# Editing a nanobody against a DUF2288 protein

The target is a DUF2288 domain-containing protein from Gammaproteobacteria.

Target sequence: MTIDNDDTLSIHDKINRETARIPWAELATHFAAGHLITVSSELDLIDVAQALAKDNTAHFQAWIGSGQVMSTSDSQAIEWQADNKELWAVVIKPWILVQPVK

Starting nanobody, numbered sequentially along the chain: QVQLQESGGGLVQAGGSLRLSCAASGTLSSSHVMGWYRQAPGKEREFVAAINNEGVTVYADSVKGRFTISRDNAKNTVYLQMNSLKPEDTAVYYCAVIFVDFIRVSAKHYWGQGTQVTVSS

This is the structural model for those sequences.
């Protein structure tokens, strides 16, 4: 996703507008390509996406280190495929950030 | 190669405080995260807190506001100040040095031996 320069909207607001609720079946090919990143339910998906869009490597290092942000694992994919789990998804190219819908 | 030395665990009454320390040594460490995990009997190891070398901190929801992680980069030492302890905080606490791969969005953990924290009611 490329965030366009729009003088009336913050980056956070643009990302929030572009967040979608998507079943696993529509994400499986992106997982297979290695482009899916899981965001822990303990974090706000939009804040993480904003940090990624702003290239905030310090926060991403800490989140990856804690395991709160990580490449979607095979075990998560198996679990989500079994139920065709609905996920919140936001695209920050080349990545898709996902978080399970409660 | 990373070696971790943990200290500060023990027995404490509910509502009390403890401070854990962990010193890392070895040949590699310039861009790494340090953190604490814990494992209660019969449960999986869970994340507690982490801090990178720029001072950015992250916490598990269960400890926010009660635990504070800090770091002395000159000593390669991480600290966990644990306040308002509850019986559910009882666990073996493991120090970790964590190397982050931004391309694969993954981490490699090097674990300490663990230190027991027991909170009696």
């Amino acid at each position: 996703m490329t965030i366009d320069n729009d003088d009336t909207l913050s980056i956070h607001d643009k990302i929030n507008r572009e967040t979608a609720r998507i079943p696993w079946a529509e994400l499986a090919t992106h997982f297979a390509a290695g482009h899916l990143i899981t965001v822990s339910s303990e974090l706000d998906l939009i804040d993480v996406a904003q940090a990624l869009a702003k290239d905030n490597t310090a926060h991403f290092q800490a989140w990856i280190g804690s395991g709160q942000v990580m490449s979607t694992s095979d075990s998560q994919a198996i679990e989500w495929q079994a139920d065709n789990k609905e996920l919140w998804a936001v695209v920050i190219k080349p990545w898709i950030l996902v978080q399970p819908v409660k | 190669q990373v070696q971790l030395q943990e200290s500060g665990g023990g027995l404490v009454q509910a509502g009390g405080s403890l401070r854990l320390s962990c010193a890392a040594s070895g040949t590699l460490s310039s861009s790494h995260v340090m953190g604490w995990y814990r494992q209660a009997p019969g449960k999986e190891r869970e994340f507690v807190a982490a801090i990178n070398n720029e001072g950015v901190t992250v916490y598990a929801d269960s400890v926010k506001g009660r635990f504070t992680i800090s770091r002395d980069n000159a000593k390669n030492t991480v600290y966990l100040q644990m306040n308002s302890l509850k019986p559910e905080d009882t666990a073996v606490y493991y120090c970790a040095v964590i190397f982050v791969d931004f391309i694969r969005v993954s981490a490699k953990h090097y674990w300490g031996q663990g230190t027991q924290v027991t909170v009696s009611s």

All structures and changes in binding described here are computational predictions, not experimental observations.

## Design 1: N52I

The edit N52I, in the binder's CDR2, has a strongly negative predicted effect. Asn52 hydrogen-bonds to target Gln61 and to the backbone of target Ala58. An isoleucine side chain can make neither bond, which may matter in this background, although the variant has no reliable pose to inspect. The starting nanobody remains the working design.

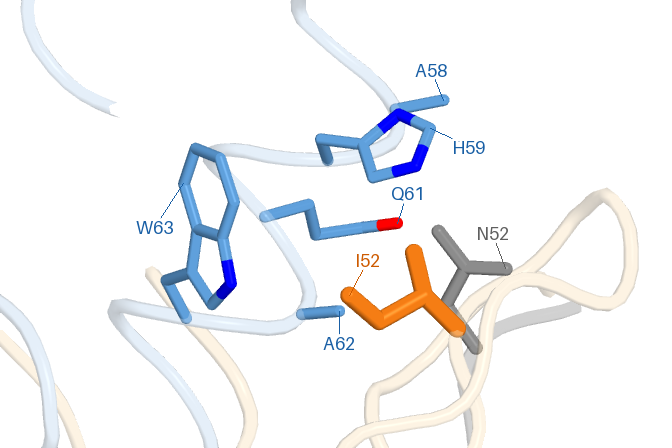
N52I is overlaid on the earlier pose near target Ala58, Gln61 and Ala62, with the old side chain gray, the new one orange and target residues blue. Only one of the repeated predictions is pictured each time, with dashes for its possible hydrogen bonds; the text goes by what most predictions agree on, which may be fewer bonds.

## Design 2: V100A

For V100A in CDR3, the predicted effect is strongly negative. Val100 rests against target Gln61 and Ile64, whereas alanine reaches only Ile64. Binder Val56 also loses its contact with target Ala62. A lone methyl group probably covers too little of this helix, and the working design keeps valine.

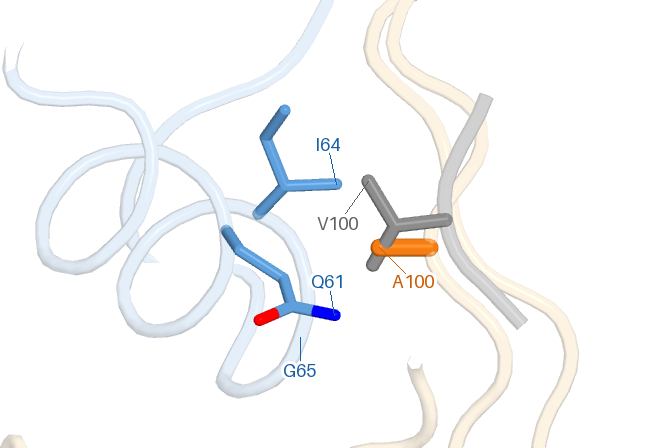
V100A is shown with target Gln61, Ile64 and Gly65.

## Design 3: V56L, I98W, H109Q

Combining V56L in CDR2 with I98W and H109Q in CDR3 gives a large negative predicted effect. In the working design, Val56 lies against target Ala58, His59 and Ala62, while Ile98 sits on target Gly65 and His109 grazes it. The variant cannot be placed with confidence. Leucine or tryptophan might crowd the helix, but no single edit can be blamed, and all are dropped.

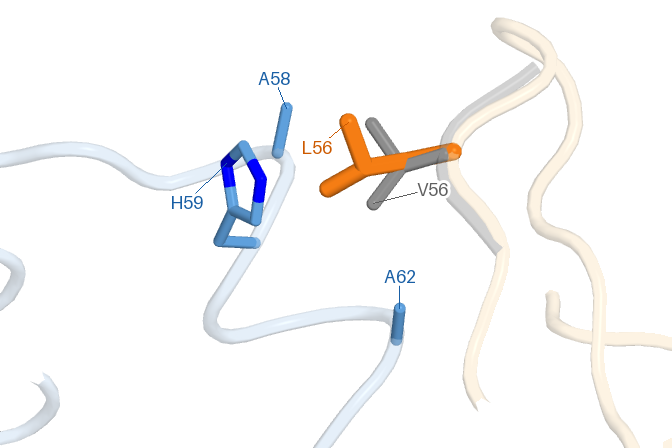
V56L is overlaid on the earlier pose beside target Ala58, His59 and Ala62.

## Design 4: E54H, V56F, R104M

With E54H and V56F in CDR2 and R104M in CDR3, the predicted effect is strongly negative. Binder Glu54 and Arg104 only brush target Ala58 and Ser71, respectively, while Val56 sits closely against the helix. The bulky phenylalanine is therefore a plausible cause, but the edits are not separated and the new pose is uncertain. None is kept.

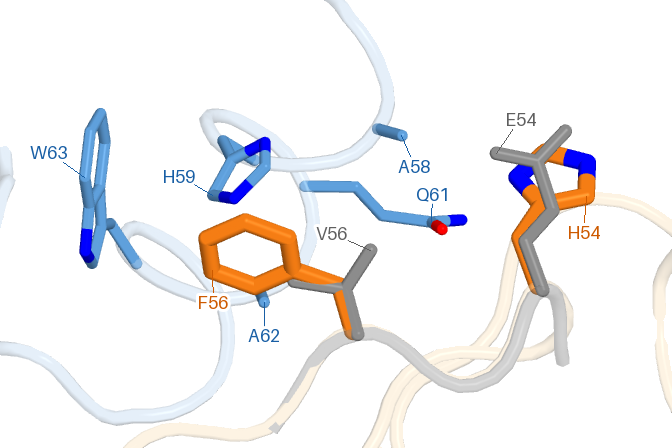
V56F and E54H are overlaid on the earlier pose near target Ala58, His59 and Ala62.

## Design 5: H109Y

The predicted effect of H109Y, in CDR3, is positive. His109 hardly reaches target Gly65, but Tyr109 hydrogen-bonds to its backbone. Glycine leaves the main chain accessible, and the longer, hydroxyl-tipped tyrosine seems well suited to reach it. Elsewhere, binder Ser31 gains a hydrogen bond to target Gln61. H109Y enters the working design.

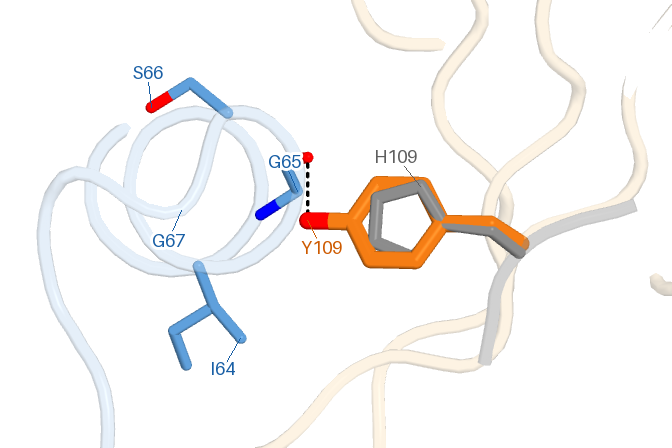
H109Y is shown with target Ile64, Gly65, Ser66 and Gly67.

## Design 6: V105N

The CDR3 edit V105N produces a strongly negative predicted effect. Val105 nestles among target Ile37, Ile64, Met70, Ser71 and Trp95, and its backbone hydrogen-bonds to that of Ser71. With asparagine, no dependable pose emerges. Burying a polar amide in this largely hydrophobic patch is probably costly, and valine stays.

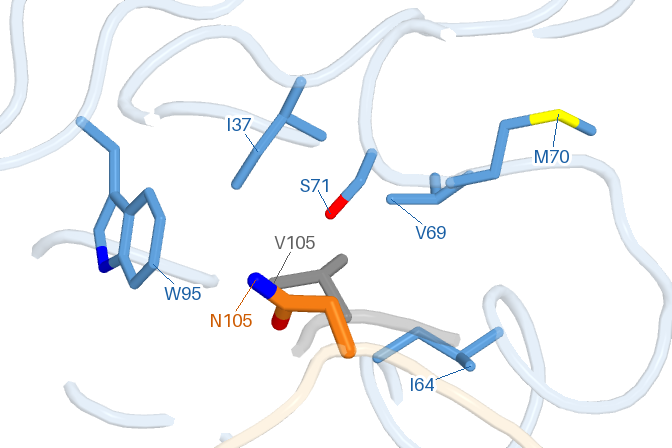
V105N is shown among target Ile37, Ile64, Met70, Ser71 and Trp95.

## Design 7: S31R, V33Y, S106Q

S31R and V33Y in CDR1 arrive with S106Q in CDR3, and their predicted effect is strongly negative. Beforehand, Ser31 hydrogen-bonds to target Gln61, Val33 leans on the same residue, and Ser106 skims target Ile64. Every replacement is larger, so crowding is possible, but there is no trustworthy pose to confirm it. The working design is unchanged.

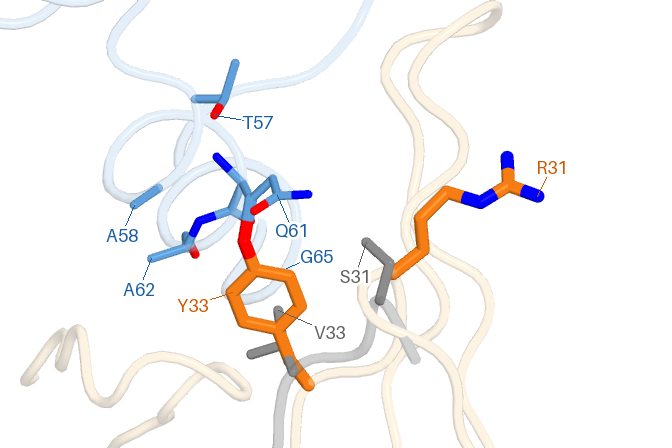
V33Y and S31R are shown near target Thr57, Ala58, Gln61 and Gly65.

## Design 8: I103R

I103R, in CDR3, has a positive predicted effect. Both isoleucine and arginine make only glancing contact with target Trp95, and binder Phe47 loses its packing against target Gln68, so the contacts do not explain the gain. A charged side chain may simply suit the edge of the interface better. The working design now carries H109Y and I103R.

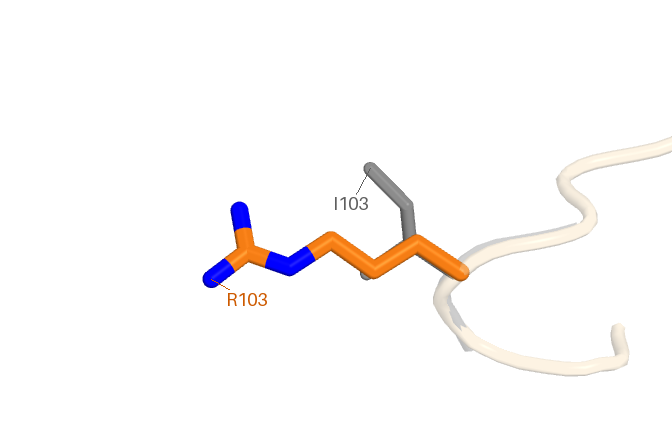
I103R is shown with no target residue close enough to draw.

## Design 9: N52I, Y59G, I98A

Together, N52I and Y59G in CDR2 and I98A in CDR3 have a positive predicted effect. Ile52 trades the hydrogen bonds of asparagine for packing against target Ala58, Gln61 and Ala62. Gly59, like the tyrosine before it, only skirts target Gln68, and Ala98 keeps the contact with target Gly65.

Other binder residues adjust. The backbones of Ser31 and His32 now hydrogen-bond to target Gln61, replacing the earlier Ser31 bond. Val33 gains contact with target Gly65, while Val56 loses its packing against target Ala58 and Ala62.

Recall that N52I alone is strongly unfavorable in the starting nanobody. The smaller residues at 59 and 98, or the edits already adopted, may let the binder settle in a way that accommodates isoleucine. No one edit can take the credit, and all three are carried forward.

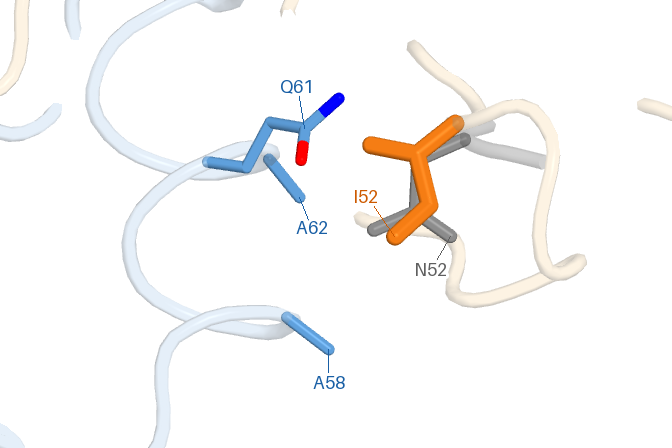
N52I is shown with target Ala58, Gln61 and Ala62.

## Design 10: S31N

For S31N in CDR1, the predicted effect is neutral. Serine and asparagine both hydrogen-bond to target Gln61 through their backbone, which probably explains why this modest side-chain change matters little. The working design keeps Ser31.

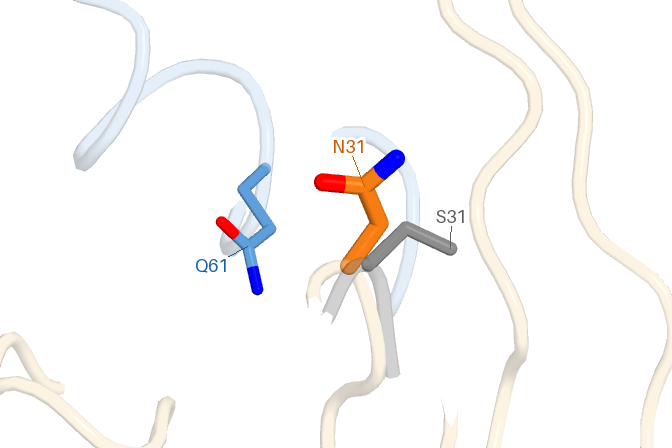
S31N is shown beside target Gln61.

## Design 11: S106T

S106T, in CDR3, has a negligible predicted effect. Ser106 lightly touches target Ile64 and Met70, and threonine is just as loosely associated with Ile64 and Ser71. The added methyl group appears to find nothing to fill, so serine stays.

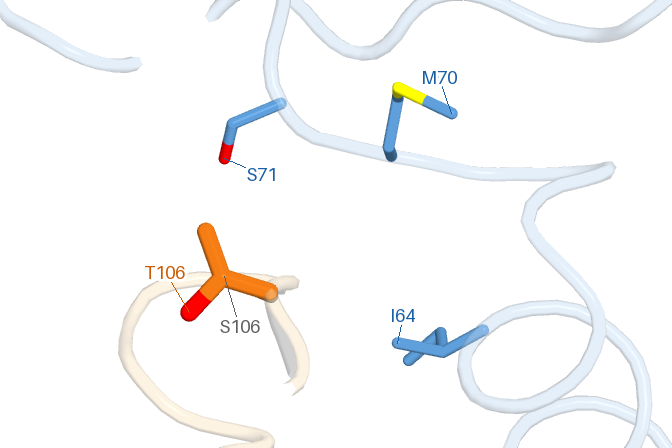
S106T is shown with target Ile64, Met70 and Ser71.

## Design 12: S30A

The predicted effect of S30A in CDR1 is essentially neutral. The backbone of Ser30 hydrogen-bonds to target Gln61, whereas Ala30 makes only marginal contact. That bond seems dispensable, perhaps because neighboring binder residues also hold Gln61. The edit is not adopted.

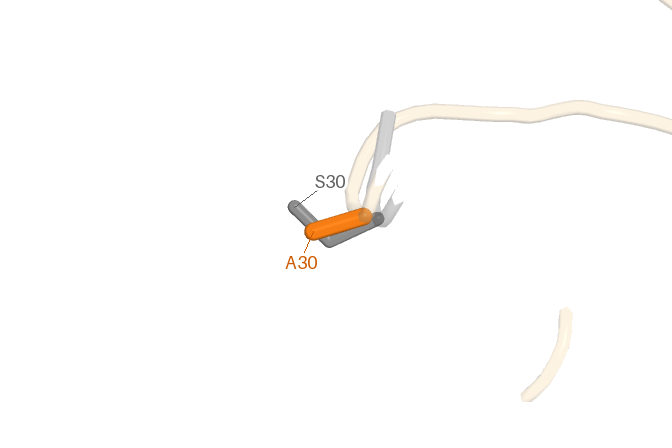
S30A is shown with no target residue near enough to include.

## Design 13: S30N, F102T, V105D

S30N in CDR1, joined by F102T and V105D in CDR3, gives a strongly negative predicted effect. In the working design, Ser30 bonds through its backbone to target Gln61, Phe102 covers target Thr57, Phe60, Gln61 and Ile64, and Val105 occupies the hydrophobic patch. The variant has no convincing pose. A charge in that patch is a likely problem, given V105N, though the other edits may contribute. All are discarded.

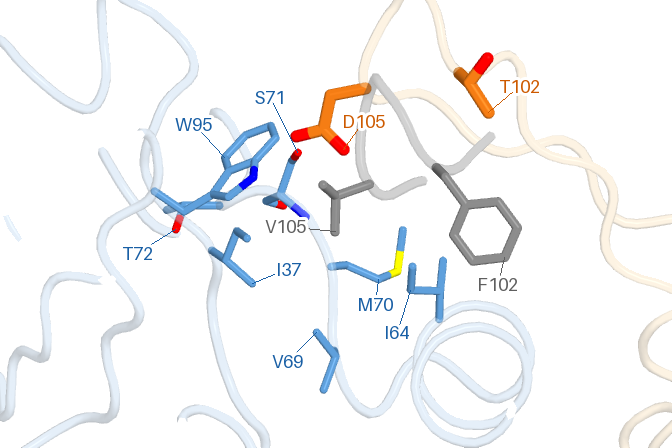
V105D and F102T are overlaid on the earlier pose near target Ile37, Ile64, Met70 and Trp95.

## Design 14: V56L, S106A, Y109M

A large negative predicted effect follows from V56L in CDR2 with S106A and Y109M in CDR3. Before these edits, Val56 contacts target His59, Ser106 is peripheral, and Tyr109 hydrogen-bonds to the target backbone at Ile64, Gly65 and Gly67. Methionine lacks the hydroxyl for such bonds, and leucine again enlarges position 56. Either could be responsible, but the variant's placement is uncertain. The working design stands.

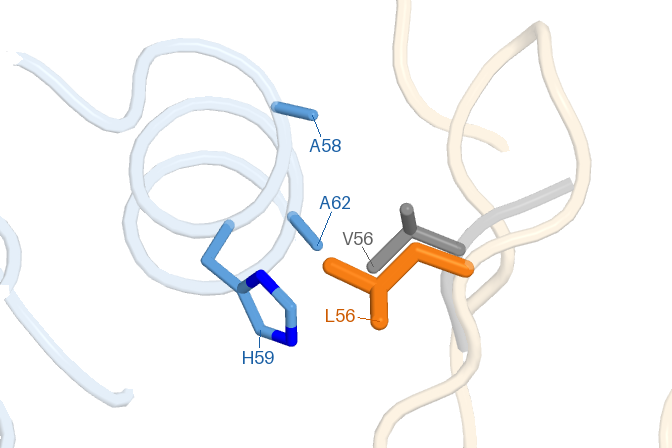
V56L is overlaid on the earlier pose next to target Ala58, His59 and Ala62.

## Design 15: F102L

F102L, in CDR3, is neutral in its predicted effect. Phenylalanine spans target Thr57, Phe60, Gln61 and Ile64, while leucine retains only Phe60. Binder Arg104 loses a backbone hydrogen bond to target Ser71, but binder Val100 gains packing against target Gln61, which may compensate. The aromatic ring appears not to be essential, although Phe102 is retained.

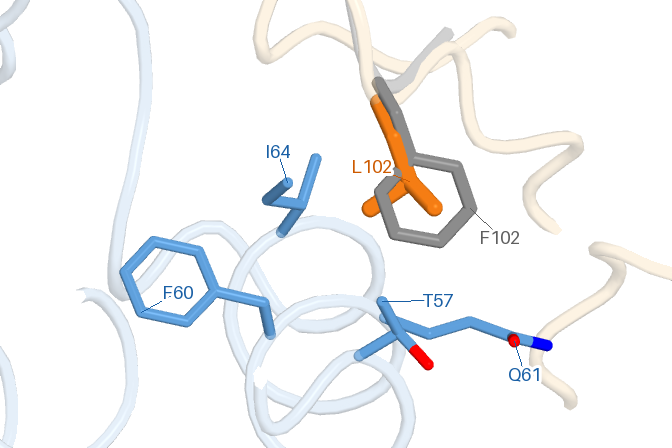
F102L is shown with target Thr57, Phe60, Gln61 and Ile64.

## Design 16: R103K

The CDR3 edit R103K has no appreciable predicted effect. Lysine, like arginine, only grazes target Trp95. This fits the idea that the position suits a flexible, positively charged residue without needing a specific contact. Arg103 remains.

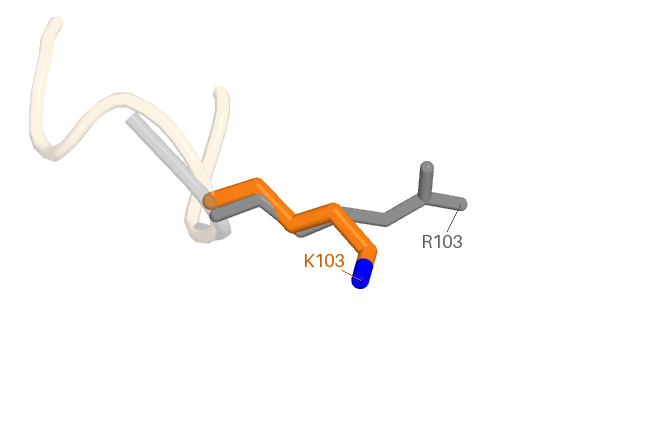
R103K is shown with no target residue close enough to draw.

## Design 17: I52M, G59R, V100I

For I52M and G59R in CDR2 plus V100I in CDR3, the predicted effect is strongly negative. Locally, little looks amiss: Met52 keeps the contacts of isoleucine, Arg59 stays at the fringe of target Gln68, and Ile100 reaches target Gln61 as well as Ile64. Binder Val56 and Val105 even gain packing against target Ala58 and Ser71, respectively.

However, target Gln61 loses its hydrogen bonds to the backbones of binder Ser31 and His32, along with its contact with Val33. The larger side chains may together displace CDR1, at a cost the added packing does not repay. None is kept.

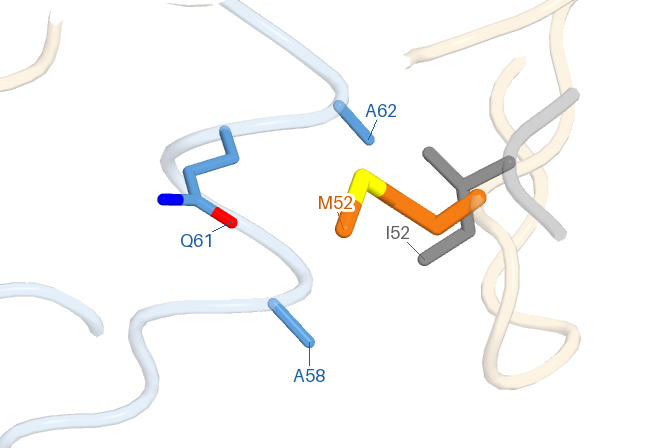
I52M is shown with target Ala58, Gln61 and Ala62.

## What this target wants from a binder

The best overall is design 9, which carries N52I, Y59G, I98A, I103R and H109Y. Its predicted binding is far better than that of the starting nanobody, and its interface is modelled with confidence.

Final sequence: QVQLQESGGGLVQAGGSLRLSCAASGTLSSSHVMGWYRQAPGKEREFVAAIINEGVTVGADSVKGRFTISRDNAKNTVYLQMNSLKPEDTAVYYCAVAFVDFRRVSAKYYWGQGTQVTVSS

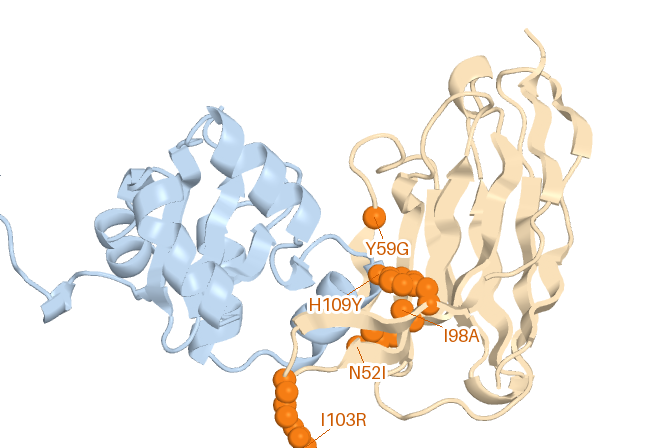
The final complex shows the target in pale blue and the binder in pale orange, with side chains that differ from the start as orange spheres.

The predictions favor a binder that covers the target helix from Thr57 to Ser66 and the hydrophobic patch beside it. In CDR3, that means valine at 105 against target Ile37, Ile64, Met70 and Trp95, with its backbone paired to Ser71. It also means valine at 100 over target Ile64, and phenylalanine or leucine at 102 against target Phe60.

The favored polar contacts rely heavily on main-chain atoms. Binder Tyr109 and framework Tyr37 bond to the target backbone around Gly65, while the backbone of binder residues 30 to 32 holds target Gln61. Compact nonpolar residues at binder positions 33, 56, 58 and 98 line the helix, and arginine or lysine suits the peripheral position 103. Isoleucine at 52 is supported only in the company of the other adopted edits.

The predictions argue against a polar or charged residue at binder position 105, alanine at 100, and changes that pull CDR1 away from target Gln61. Extra bulk at 33, 56 or 98 and loss of the tyrosine at 109 also look unfavorable, though the evidence on bulk comes only from combined edits.